Tuning a nanobody against ribosomal protein bS16

The target was the small ribosomal subunit protein bS16 from Planctomycetota, with this sequence: MVRIRLQRQGRRNAPFYRLNAIDQRTRRDGRVIEALGWFNPLEKDAEKQLSLNGERIQYWLSVGAQPTETVRDMLGRAELLPAKMKEQWEADRKHARDVVEQKKAAAEAEAAAAAAGEGEKAQG

The starting binder was a nanobody (VHH) of 115 residues: QVQLVESGGALVQPGGSLRLSCAASGFTDSFYIDRWYRQAPGKEREWVAGMDNPFGDTSYEDSVKGRFTISRDDARNTVYLQMNSLKPEDTAVYYCNVGLIPSYWGQGTQVTVSS

Modelled complex:
Amino acid sequence: MVRIRLQRQGRRNAPFYRLNAIDQRTRRDGRVIEALGWFNPLEKDAEKQLSLNGERIQYWLSVGAQPTETVRDMLGRAELLPAKMKEQWEADRKHARDVVEQKKAAAEAEAAAAAAGEGEKAQG
Amino acid sequence: QVQLVESGGALVQPGGSLRLSCAASGFTDSFYIDRWYRQAPGKEREWVAGMDNPFGDTSYEDSVKGRFTISRDDARNTVYLQMNSLKPEDTAVYYCNVGLIPSYWGQGTQVTVSS
């Protein structure tokens, strides 16, 4: 089974990411079948930070390659997911948005309650 | 619809500390990078720190390692940069950049380190 996975590379304080099609029969050291792109978070020009080979990505997805969850999200935002996978991804994004908003509201309510109870100013 | 608002920039003396905040609204990606950049006058914008999500690994530019710490409060959808032992060469406009495809930029917050 082929997976599409992000691989984190580079030095400790200079990360670099590669998107690879990987033969799942090999474990975490998995043999790279094909390099599908890369991401350089240190690139100061945001338009030059990312390269995706959309045609090869779509090919691998068409023959049943399975992206990791993080890769699926990346490919959905890049409009590279096939229709069935895109539909599920959009449903999952809607759910994730609701959860983030609920947690933000709860954290703000908790902070407000704590401030009312203690009366301590954060800035003295 | 995604907005990033940085805050916390100030004038401080050398050796001082600041915590920058970058509050996101509308941001819901499951894989993304939190990044801080800075741009000093007359210079190109440079990467300062990064944290990949959901993995949580952090990395830093050599000149700030040990002094700066990137972190995130997922409940508040806010990323932070704790800056300790500030030096005059840390003077810059600091920008947060969050996301991957696409990524989003804040408008920046000014940090000035001067006696």

The site spanned two kinds of surface on the target. Strands and loops supplied Leu6, Tyr17, Phe39, Pro41, Leu42 and Leu50, a largely hydrophobic set, along with the polar Arg8 and Asn13. Helices supplied Thr70, Asp73, Met74 and Arg77, as well as a charge-rich stretch running from Arg93 past Lys104. In the starting design, the nanobody's CDR1 reached both surfaces, CDR2 lay by the target's Arg8, Asn13 and Tyr17, and CDR3 rested against its Phe39, Leu50 and the helix carrying Met74.

Residues are numbered sequentially along each chain, with no antibody numbering scheme. All structures and all gains or losses in binding were computed, and none was checked by experiment. Every substitution was made in the nanobody, and each mutant was built on and compared with the current lead, the best design up to that point.

1. I33V, in CDR1, was predicted to boost binding. Ile33 had leaned on the target's Phe39, and valine kept that contact while adding one with Pro41. The binder's Ser59 also came to rest against the target's Leu42. Valine is branched like isoleucine but one carbon smaller, so the trim may have let this part of the nanobody settle closer to the target. The mutant became the current lead.

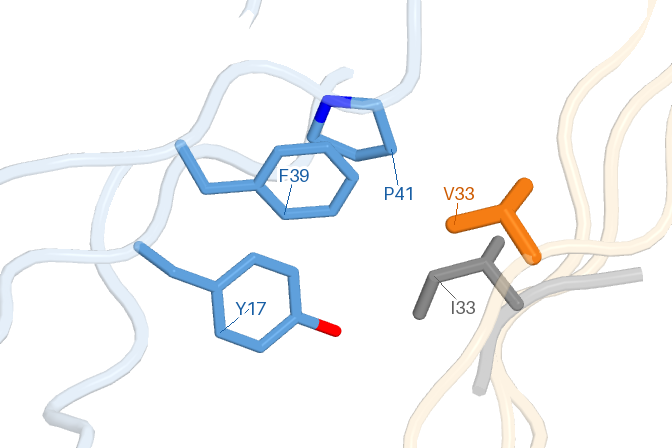
Close-up of I33V with the target's Tyr17, Phe39 and Pro41, showing the old side chain in gray, the new one in orange and target residues in blue. Here and below, any dashes link polar atoms that lie close in one sampled model; only those that persist from model to model count as bonds in the text.

2. L100F, in CDR3, gave a poorer predicted binder. Leu100 had touched the target's Phe39 and Met74, and phenylalanine touched the same residues, so the contacts alone did not explain the drop. A flat, rigid ring may simply have matched this surface less well than a branched aliphatic side chain. Leucine stayed.

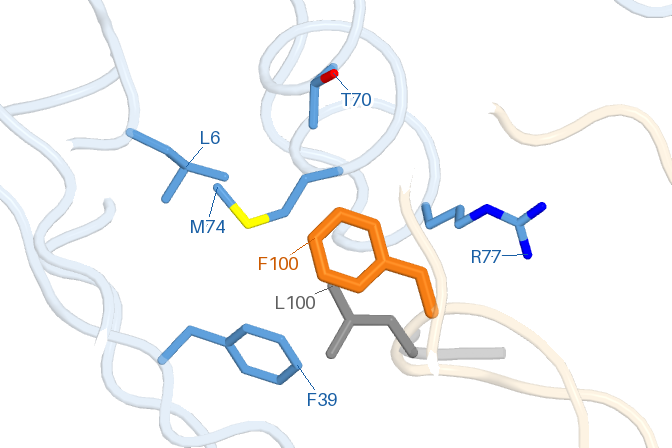
Close-up of L100F with the target's Leu6, Phe39, Thr70, Met74 and Arg77.

3. F31L, in CDR1, was computed to be favorable. In the current lead, Phe31 had spread across the target's Leu6, Tyr17, Phe39, Thr70 and Met74. Leucine held on to Leu6, Phe39 and Thr70 but let go of Tyr17 and Met74. Touching less of the target was no handicap here, which suggested that this mostly hydrophobic hollow rewarded the shape of a side chain more than its reach. F31L was carried forward alongside I33V.

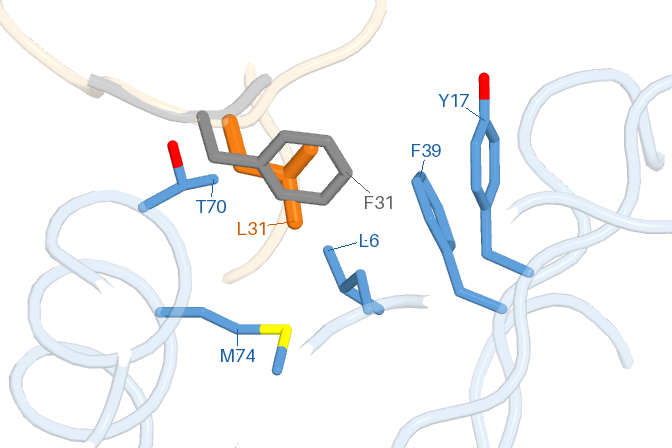
Close-up of F31L with the target's Leu6, Tyr17, Phe39, Thr70 and Met74.

4. L100F, tried again with Leu31 in place, was predicted to bind far worse. Leu100 now touched only the target's Phe39, and the ring extended that contact to Met74. Next door, however, the binder's Ile101 lost its hold on the target's Ala78, as if the extra bulk had nudged CDR3 out of position. Phenylalanine had now fared worse than leucine in both backgrounds, and the lead was unchanged.

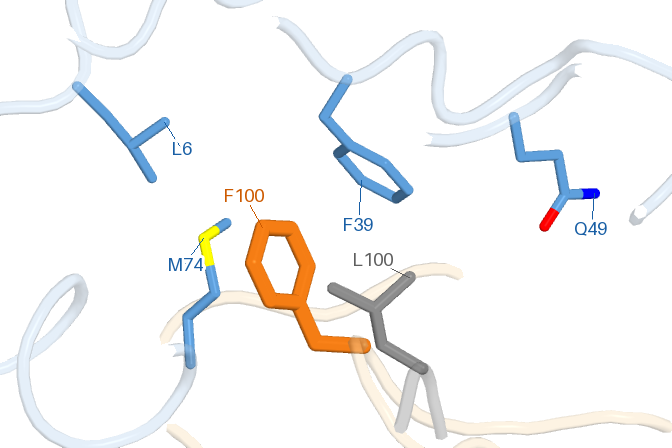
Close-up of L100F with the target's Leu6, Phe39, Gln49 and Met74.

5. V33Y, in CDR1, was computed to be strongly unfavorable. Val33 had nestled against the target's Phe39 and Pro41, whereas the tyrosine mutant could not be placed on the target with any confidence, leaving no new contacts to interpret. Since valine had also outperformed isoleucine, the likeliest reading was that this position had little room to spare, and much too little for an aromatic ring. Valine was kept.

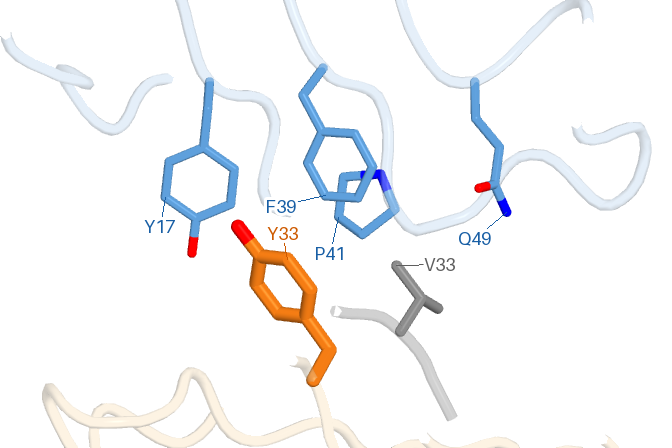
Close-up of V33Y with the target's Tyr17, Phe39, Pro41 and Gln49.

6. L31M, in CDR1, was predicted to diminish binding. Methionine preserved leucine's contacts with the target's Leu6, Phe39 and Thr70 and stretched on to Tyr17, while the binder's Ile101 again slipped away from the target's Ala78. Like phenylalanine before it, methionine reached farther than leucine and did less well. The hollow appeared to prefer a compact, branched side chain, so Leu31 remained.

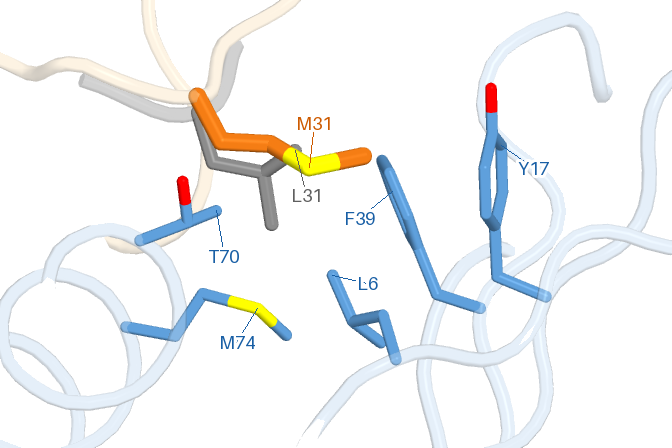
Close-up of L31M with the target's Leu6, Tyr17, Phe39, Thr70 and Met74.

7. D29I/R35K, a pair of substitutions in CDR1, produced a much poorer predicted binder. Asp29 had formed a salt bridge with the target's Arg77, and Arg35 had made a hydrogen bond to its Gln49. Isoleucine cannot form a salt bridge, and lysine keeps arginine's charge but has less reach and fewer hydrogen-bond donors. No reliable bound structure emerged for this mutant, and the blame could not be divided between the two changes. Neither was adopted.

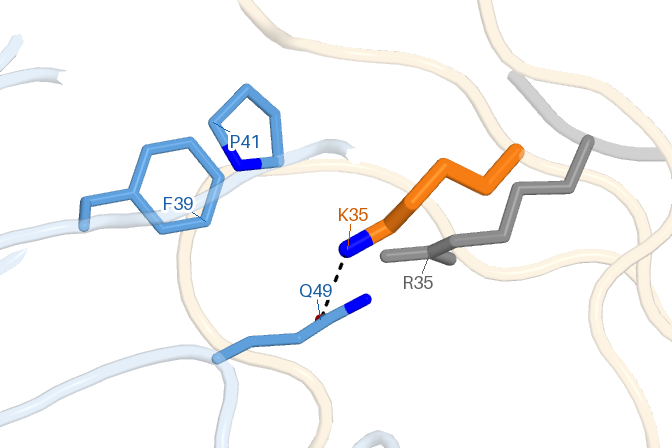
Close-up of R35K with the target's Phe39, Pro41 and Gln49.

8. D57L, in CDR2, left predicted binding about the same. Asp57 had paired with the target's Arg8 and touched Pro15, and leucine retained only the Pro15 contact. Elsewhere, the binder's Thr28 gained a hydrogen bond to the target's Arg77, Arg35 gained one to the backbone of Glu43, and Leu100 met Gln49, while Ser59 left Leu42. Either the salt bridge was worth little or these shifts made up for it. With no clear gain, the lead kept Asp57.

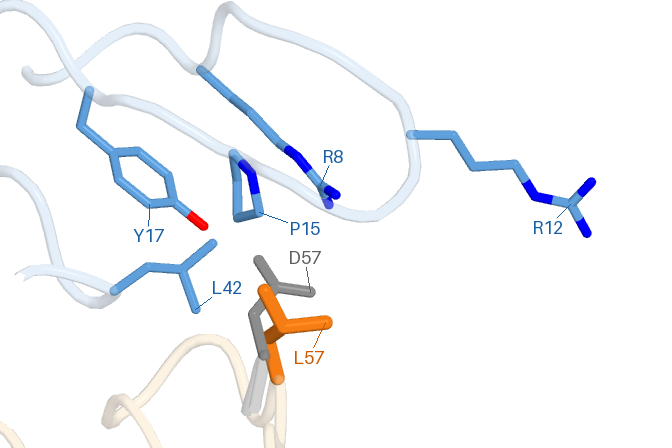
Close-up of D57L with the target's Arg8, Arg12, Pro15, Tyr17 and Leu42.

9. D29K, in CDR1, was predicted to bind worse. Aspartate had both lain against the target's Arg77 and formed a salt bridge with it, but lysine found no lasting partner. A new contact between the binder's Leu100 and the target's Gln49 did not make up the difference. Reversing the charge beside an arginine plausibly turned attraction into repulsion, and the loss of the same bridge may have contributed to the result for D29I/R35K. Asp29 stayed.

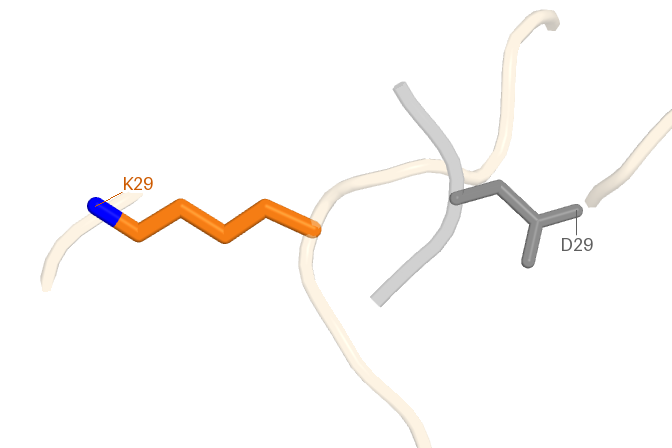
Close-up of D29K, with the old binder laid onto the new pose and no target residue near enough to be drawn.

10. D52L, in CDR2, was computed to be roughly neutral. Asp52 had made a hydrogen bond to the target's Tyr17 and touched Pro41. Leucine exchanged the hydrogen bond for broader nonpolar contact with Pro15, Tyr17, Phe39 and Pro41, but the binder's Val33 lost touch with Phe39. The leucine may have been partly taking over surface that a neighbor already covered, which would account for the even trade. It was not carried forward.

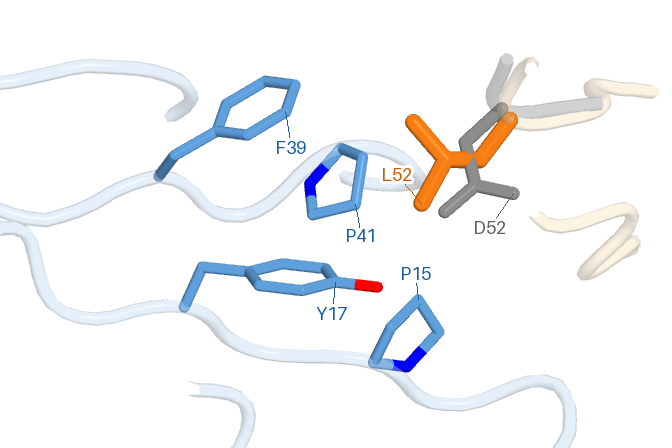
Close-up of D52L with the target's Pro15, Tyr17, Phe39 and Pro41.

11. G50K, in CDR2, was predicted to diminish binding sharply. Gly50 had only grazed the target's Leu42, and with lysine there the complex had no trustworthy modelled arrangement. A residue that makes little contact can still matter by leaving space. A long, charged side chain probably had nowhere to go beside this hydrophobic part of the target's loop. The lead kept its glycine.

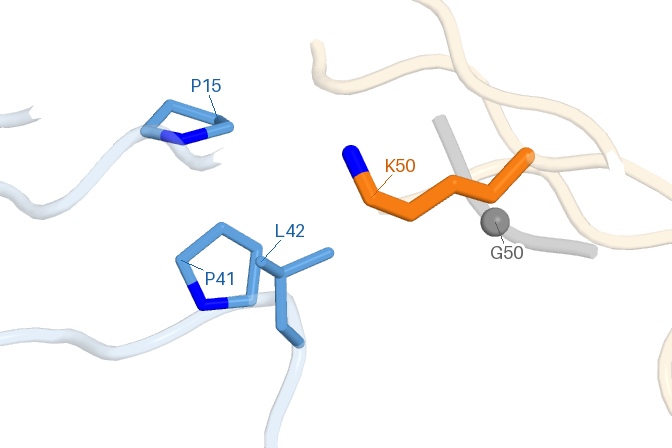
Close-up of G50K with the target's Pro15, Pro41 and Leu42.

12. I101F, in CDR3, yielded a poorer predicted binder. Ile101 had fitted against the target's Leu50, Arg77 and Ala78, and phenylalanine kept Leu50 and Arg77 but missed Ala78. The binder's Val33 also lost the target's Phe39, although the backbones of Ala24 and Gly26 gained hydrogen bonds to Lys104 and Glu101, respectively. The ring seemed to have shifted the nanobody at the expense of its hydrophobic fit. Isoleucine was retained.

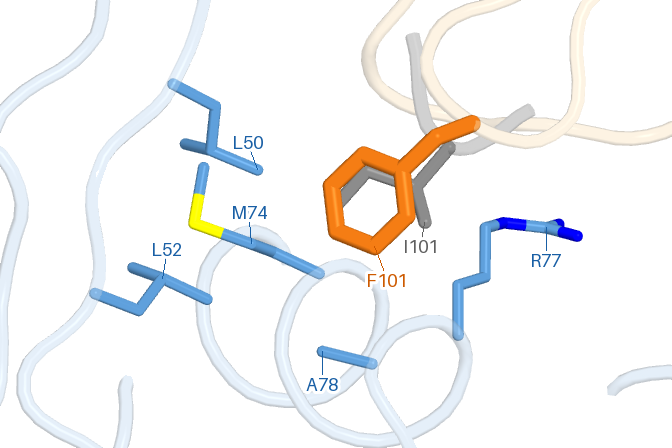
Close-up of I101F with the target's Leu50, Leu52, Met74, Arg77 and Ala78.

13. T28R, in CDR1, was computed to be unfavorable. Thr28 had lain against the target's Arg97, with its backbone hydrogen-bonded to Arg93. Arginine lost both interactions and made no steady replacement. This face of the helix already carried positive charge, so another long, basic side chain was probably pushed away. The substitution was dropped.

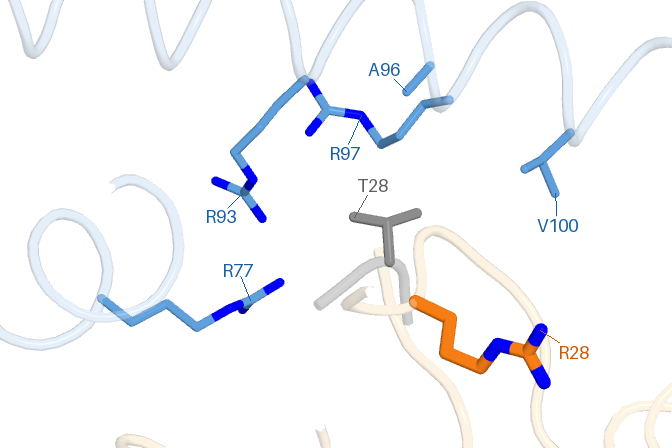
Close-up of T28R with the target's Arg77, Arg93, Ala96, Arg97 and Val100.

14. P54L, in CDR2, gave a better predicted binder. Pro54 had made no consistent contact with the target, whereas leucine reached the aromatic side chain of Tyr17. It thus added a hydrophobic contact without giving up an existing one, and removing proline may also have relaxed the loop backbone. P54L joined I33V and F31L in the current lead.

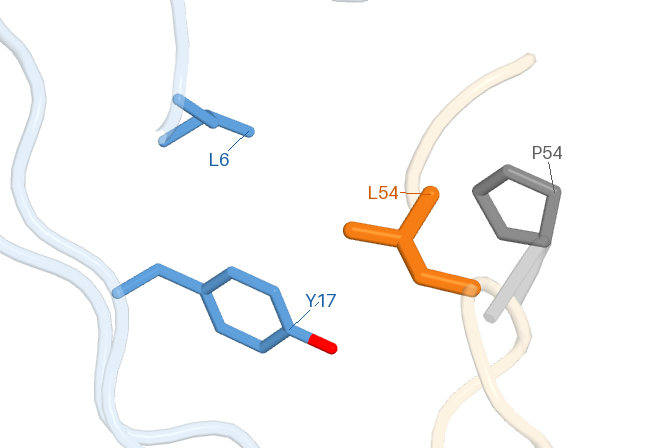
Close-up of P54L with the target's Leu6 and Tyr17.

15. T28S/F55H, with one substitution in CDR1 and the other in CDR2, was predicted to bind better. Ser28 kept threonine's contacts with the target's Arg97 and Val100 but gave up Ala96 and the backbone hydrogen bond to Arg93. His55 lay against the target's Arg8 and Tyr17, as Phe55 had, and added a hydrogen bond to Tyr17. Meanwhile, the binder's Asp52 lost its own hydrogen bond to Tyr17, Glu61 lost a salt bridge with the target's Lys44, and the Gly26 backbone gained a hydrogen bond to Glu101. A ring that can both pack and hydrogen-bond seems well suited to a tyrosine, but neither substitution was tried alone, so the credit belonged to the pair. Both were carried forward.

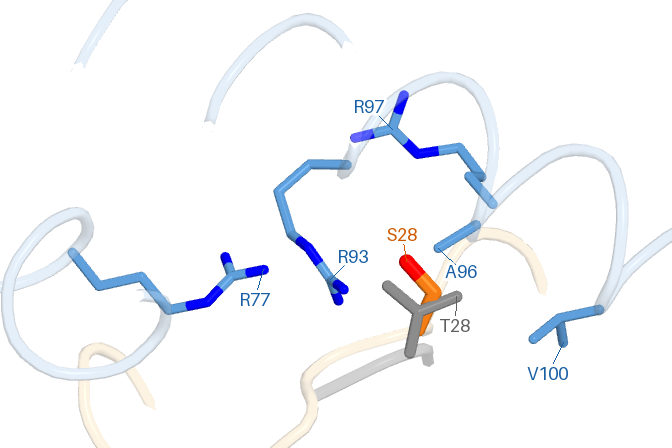
Close-up of T28S with the target's Arg77, Arg93, Ala96, Arg97 and Val100.

16. G26F/T58N, also divided between CDR1 and CDR2, was predicted to bind much worse. Phe26 met the target's Arg93 and Arg97 but forfeited glycine's backbone hydrogen bond to Glu101. Asn58 kept the backbone hydrogen bond that threonine had made to the target's Asn13. The binder's Leu100 gained contact with Met74, but much of CDR1 loosened, with Asp29 no longer lying against the target's Arg77, Ser30 against Asp73, or Leu31 against Leu6. That pattern hinted that replacing the flexible glycine had distorted the loop, though a role for T58N could not be excluded. The lead took neither change.

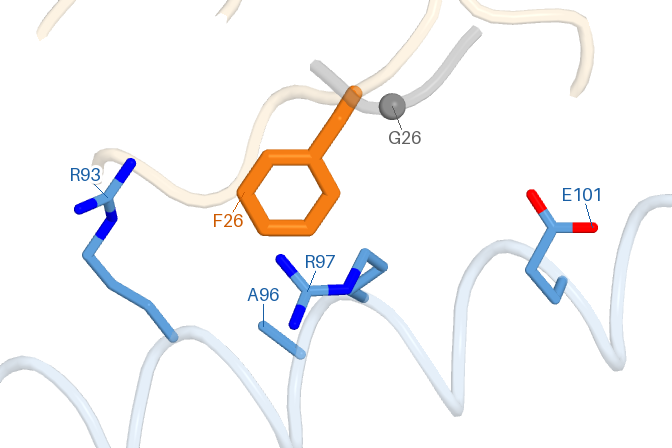
Close-up of G26F with the target's Arg93, Ala96, Arg97 and Glu101.

17. F27L, in CDR1, was computed to be unfavorable. Phe27 had merely brushed the target's Val100 and Glu101, and leucine made no persistent contact. Farther along the loop, Leu31 lost the target's Leu6, and Asp29 moved away from the like-charged Asp73, which should have been a relief if anything. The ring's value may therefore have lain in bracing CDR1 so that other residues met the target properly. Phe27 stayed.

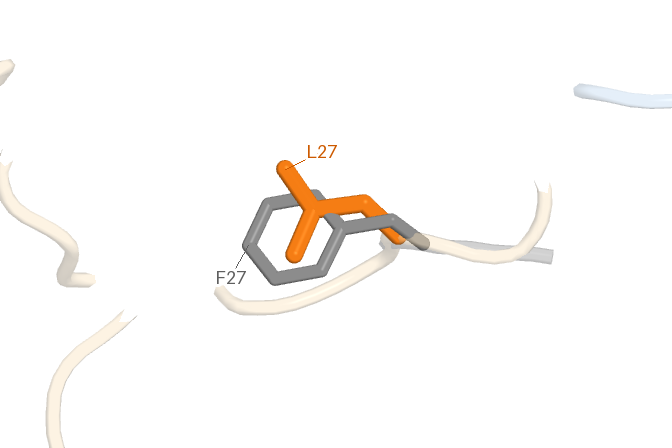
Close-up of F27L, with no target residue close enough to be drawn.

18. G50S, in CDR2, made no appreciable difference to predicted binding. Serine skimmed the target's Leu42 just as glycine had, and the binder's framework residue Ala75 picked up a contact with the target's Lys103. Set beside G50K, this suggested that the position had room for a small, uncharged side chain but gained little from one. Glycine was kept.

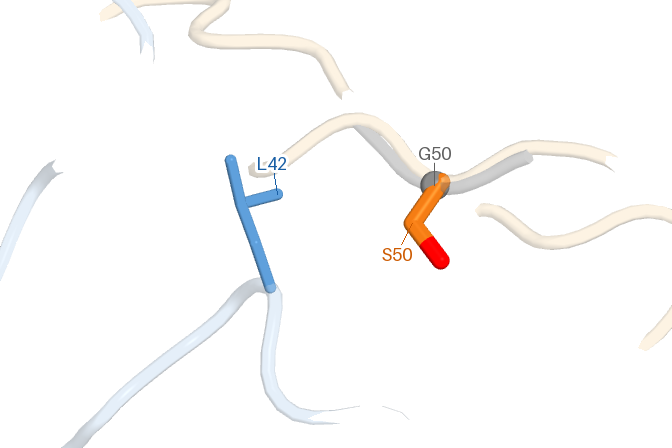
Close-up of G50S with the target's Leu42.

19. L31F/L54I, in CDR1 and CDR2, was a far poorer predicted binder. In the current lead Leu31 touched the target's Leu6, Phe39, Thr70 and Met74, and phenylalanine touched the same set. Ile54 likewise kept leucine's contact with Tyr17. The only other change was that the binder's Asp29 drew away from the target's Asp73, so the contacts did not account for so large a loss. Phenylalanine at position 31 had been the less favorable choice earlier and may have been so again, but isoleucine's branch near the backbone could also have hurt at position 54. Both leucines remained.

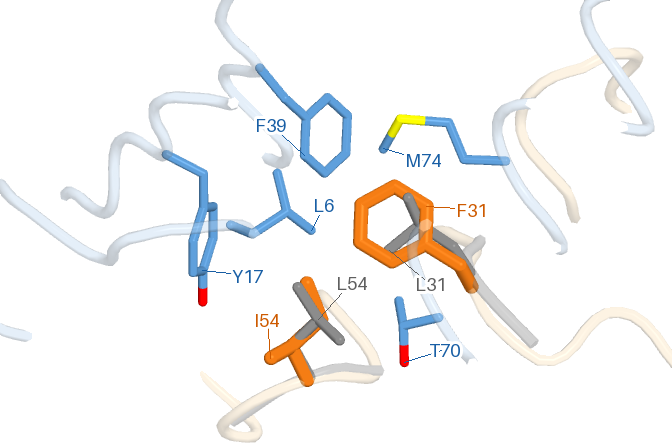
Close-up of L31F/L54I with the target's Leu6, Tyr17, Phe39, Thr70 and Met74.

The best design overall was mutant 15, which carried T28S/F31L/I33V/P54L/F55H. It was predicted to bind far better than the starting nanobody, and its interface was modelled with confidence. Its sequence was: QVQLVESGGALVQPGGSLRLSCAASGFSDSLYVDRWYRQAPGKEREWVAGMDNLHGDTSYEDSVKGRFTISRDDARNTVYLQMNSLKPEDTAVYYCNVGLIPSYWGQGTQVTVSS

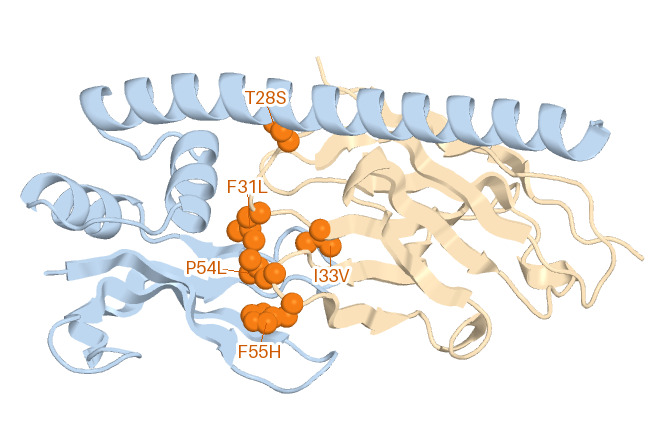
The whole final complex, with the target in pale blue, the binder in pale orange and the side chains that differ from the start as orange spheres.

For this target, the predictions favored a hydrophobic center made of modestly sized, branched side chains. The binder's Leu31, Val33 and Leu100 gathered around the target's Phe39, with Leu31 also reaching Leu6, Thr70 and Met74, while Ile101 covered Leu50, Arg77 and Ala78. Aromatic rings did worse at all of these positions, as did methionine at 31. The place where added hydrophobic contact helped was the binder's position 54, where leucine met the target's Tyr17.

Around that center, the predictions favored aspartate at the binder's position 29, facing the target's Arg77. Serine at 28, against the target's Arg97 and Val100, and histidine at 55, hydrogen-bonded to Tyr17, were favored as a pair. The aspartates at 52 and 57 were more negotiable, since either could become leucine with little predicted change. Position 50 was best kept to glycine or serine, and CDR1 seemed to depend on Phe27, and possibly Gly26, for its shape. The things to avoid were positive charge at 28 and 29, where the target presents arginines, a long, charged side chain at 50, and extra bulk around Phe39.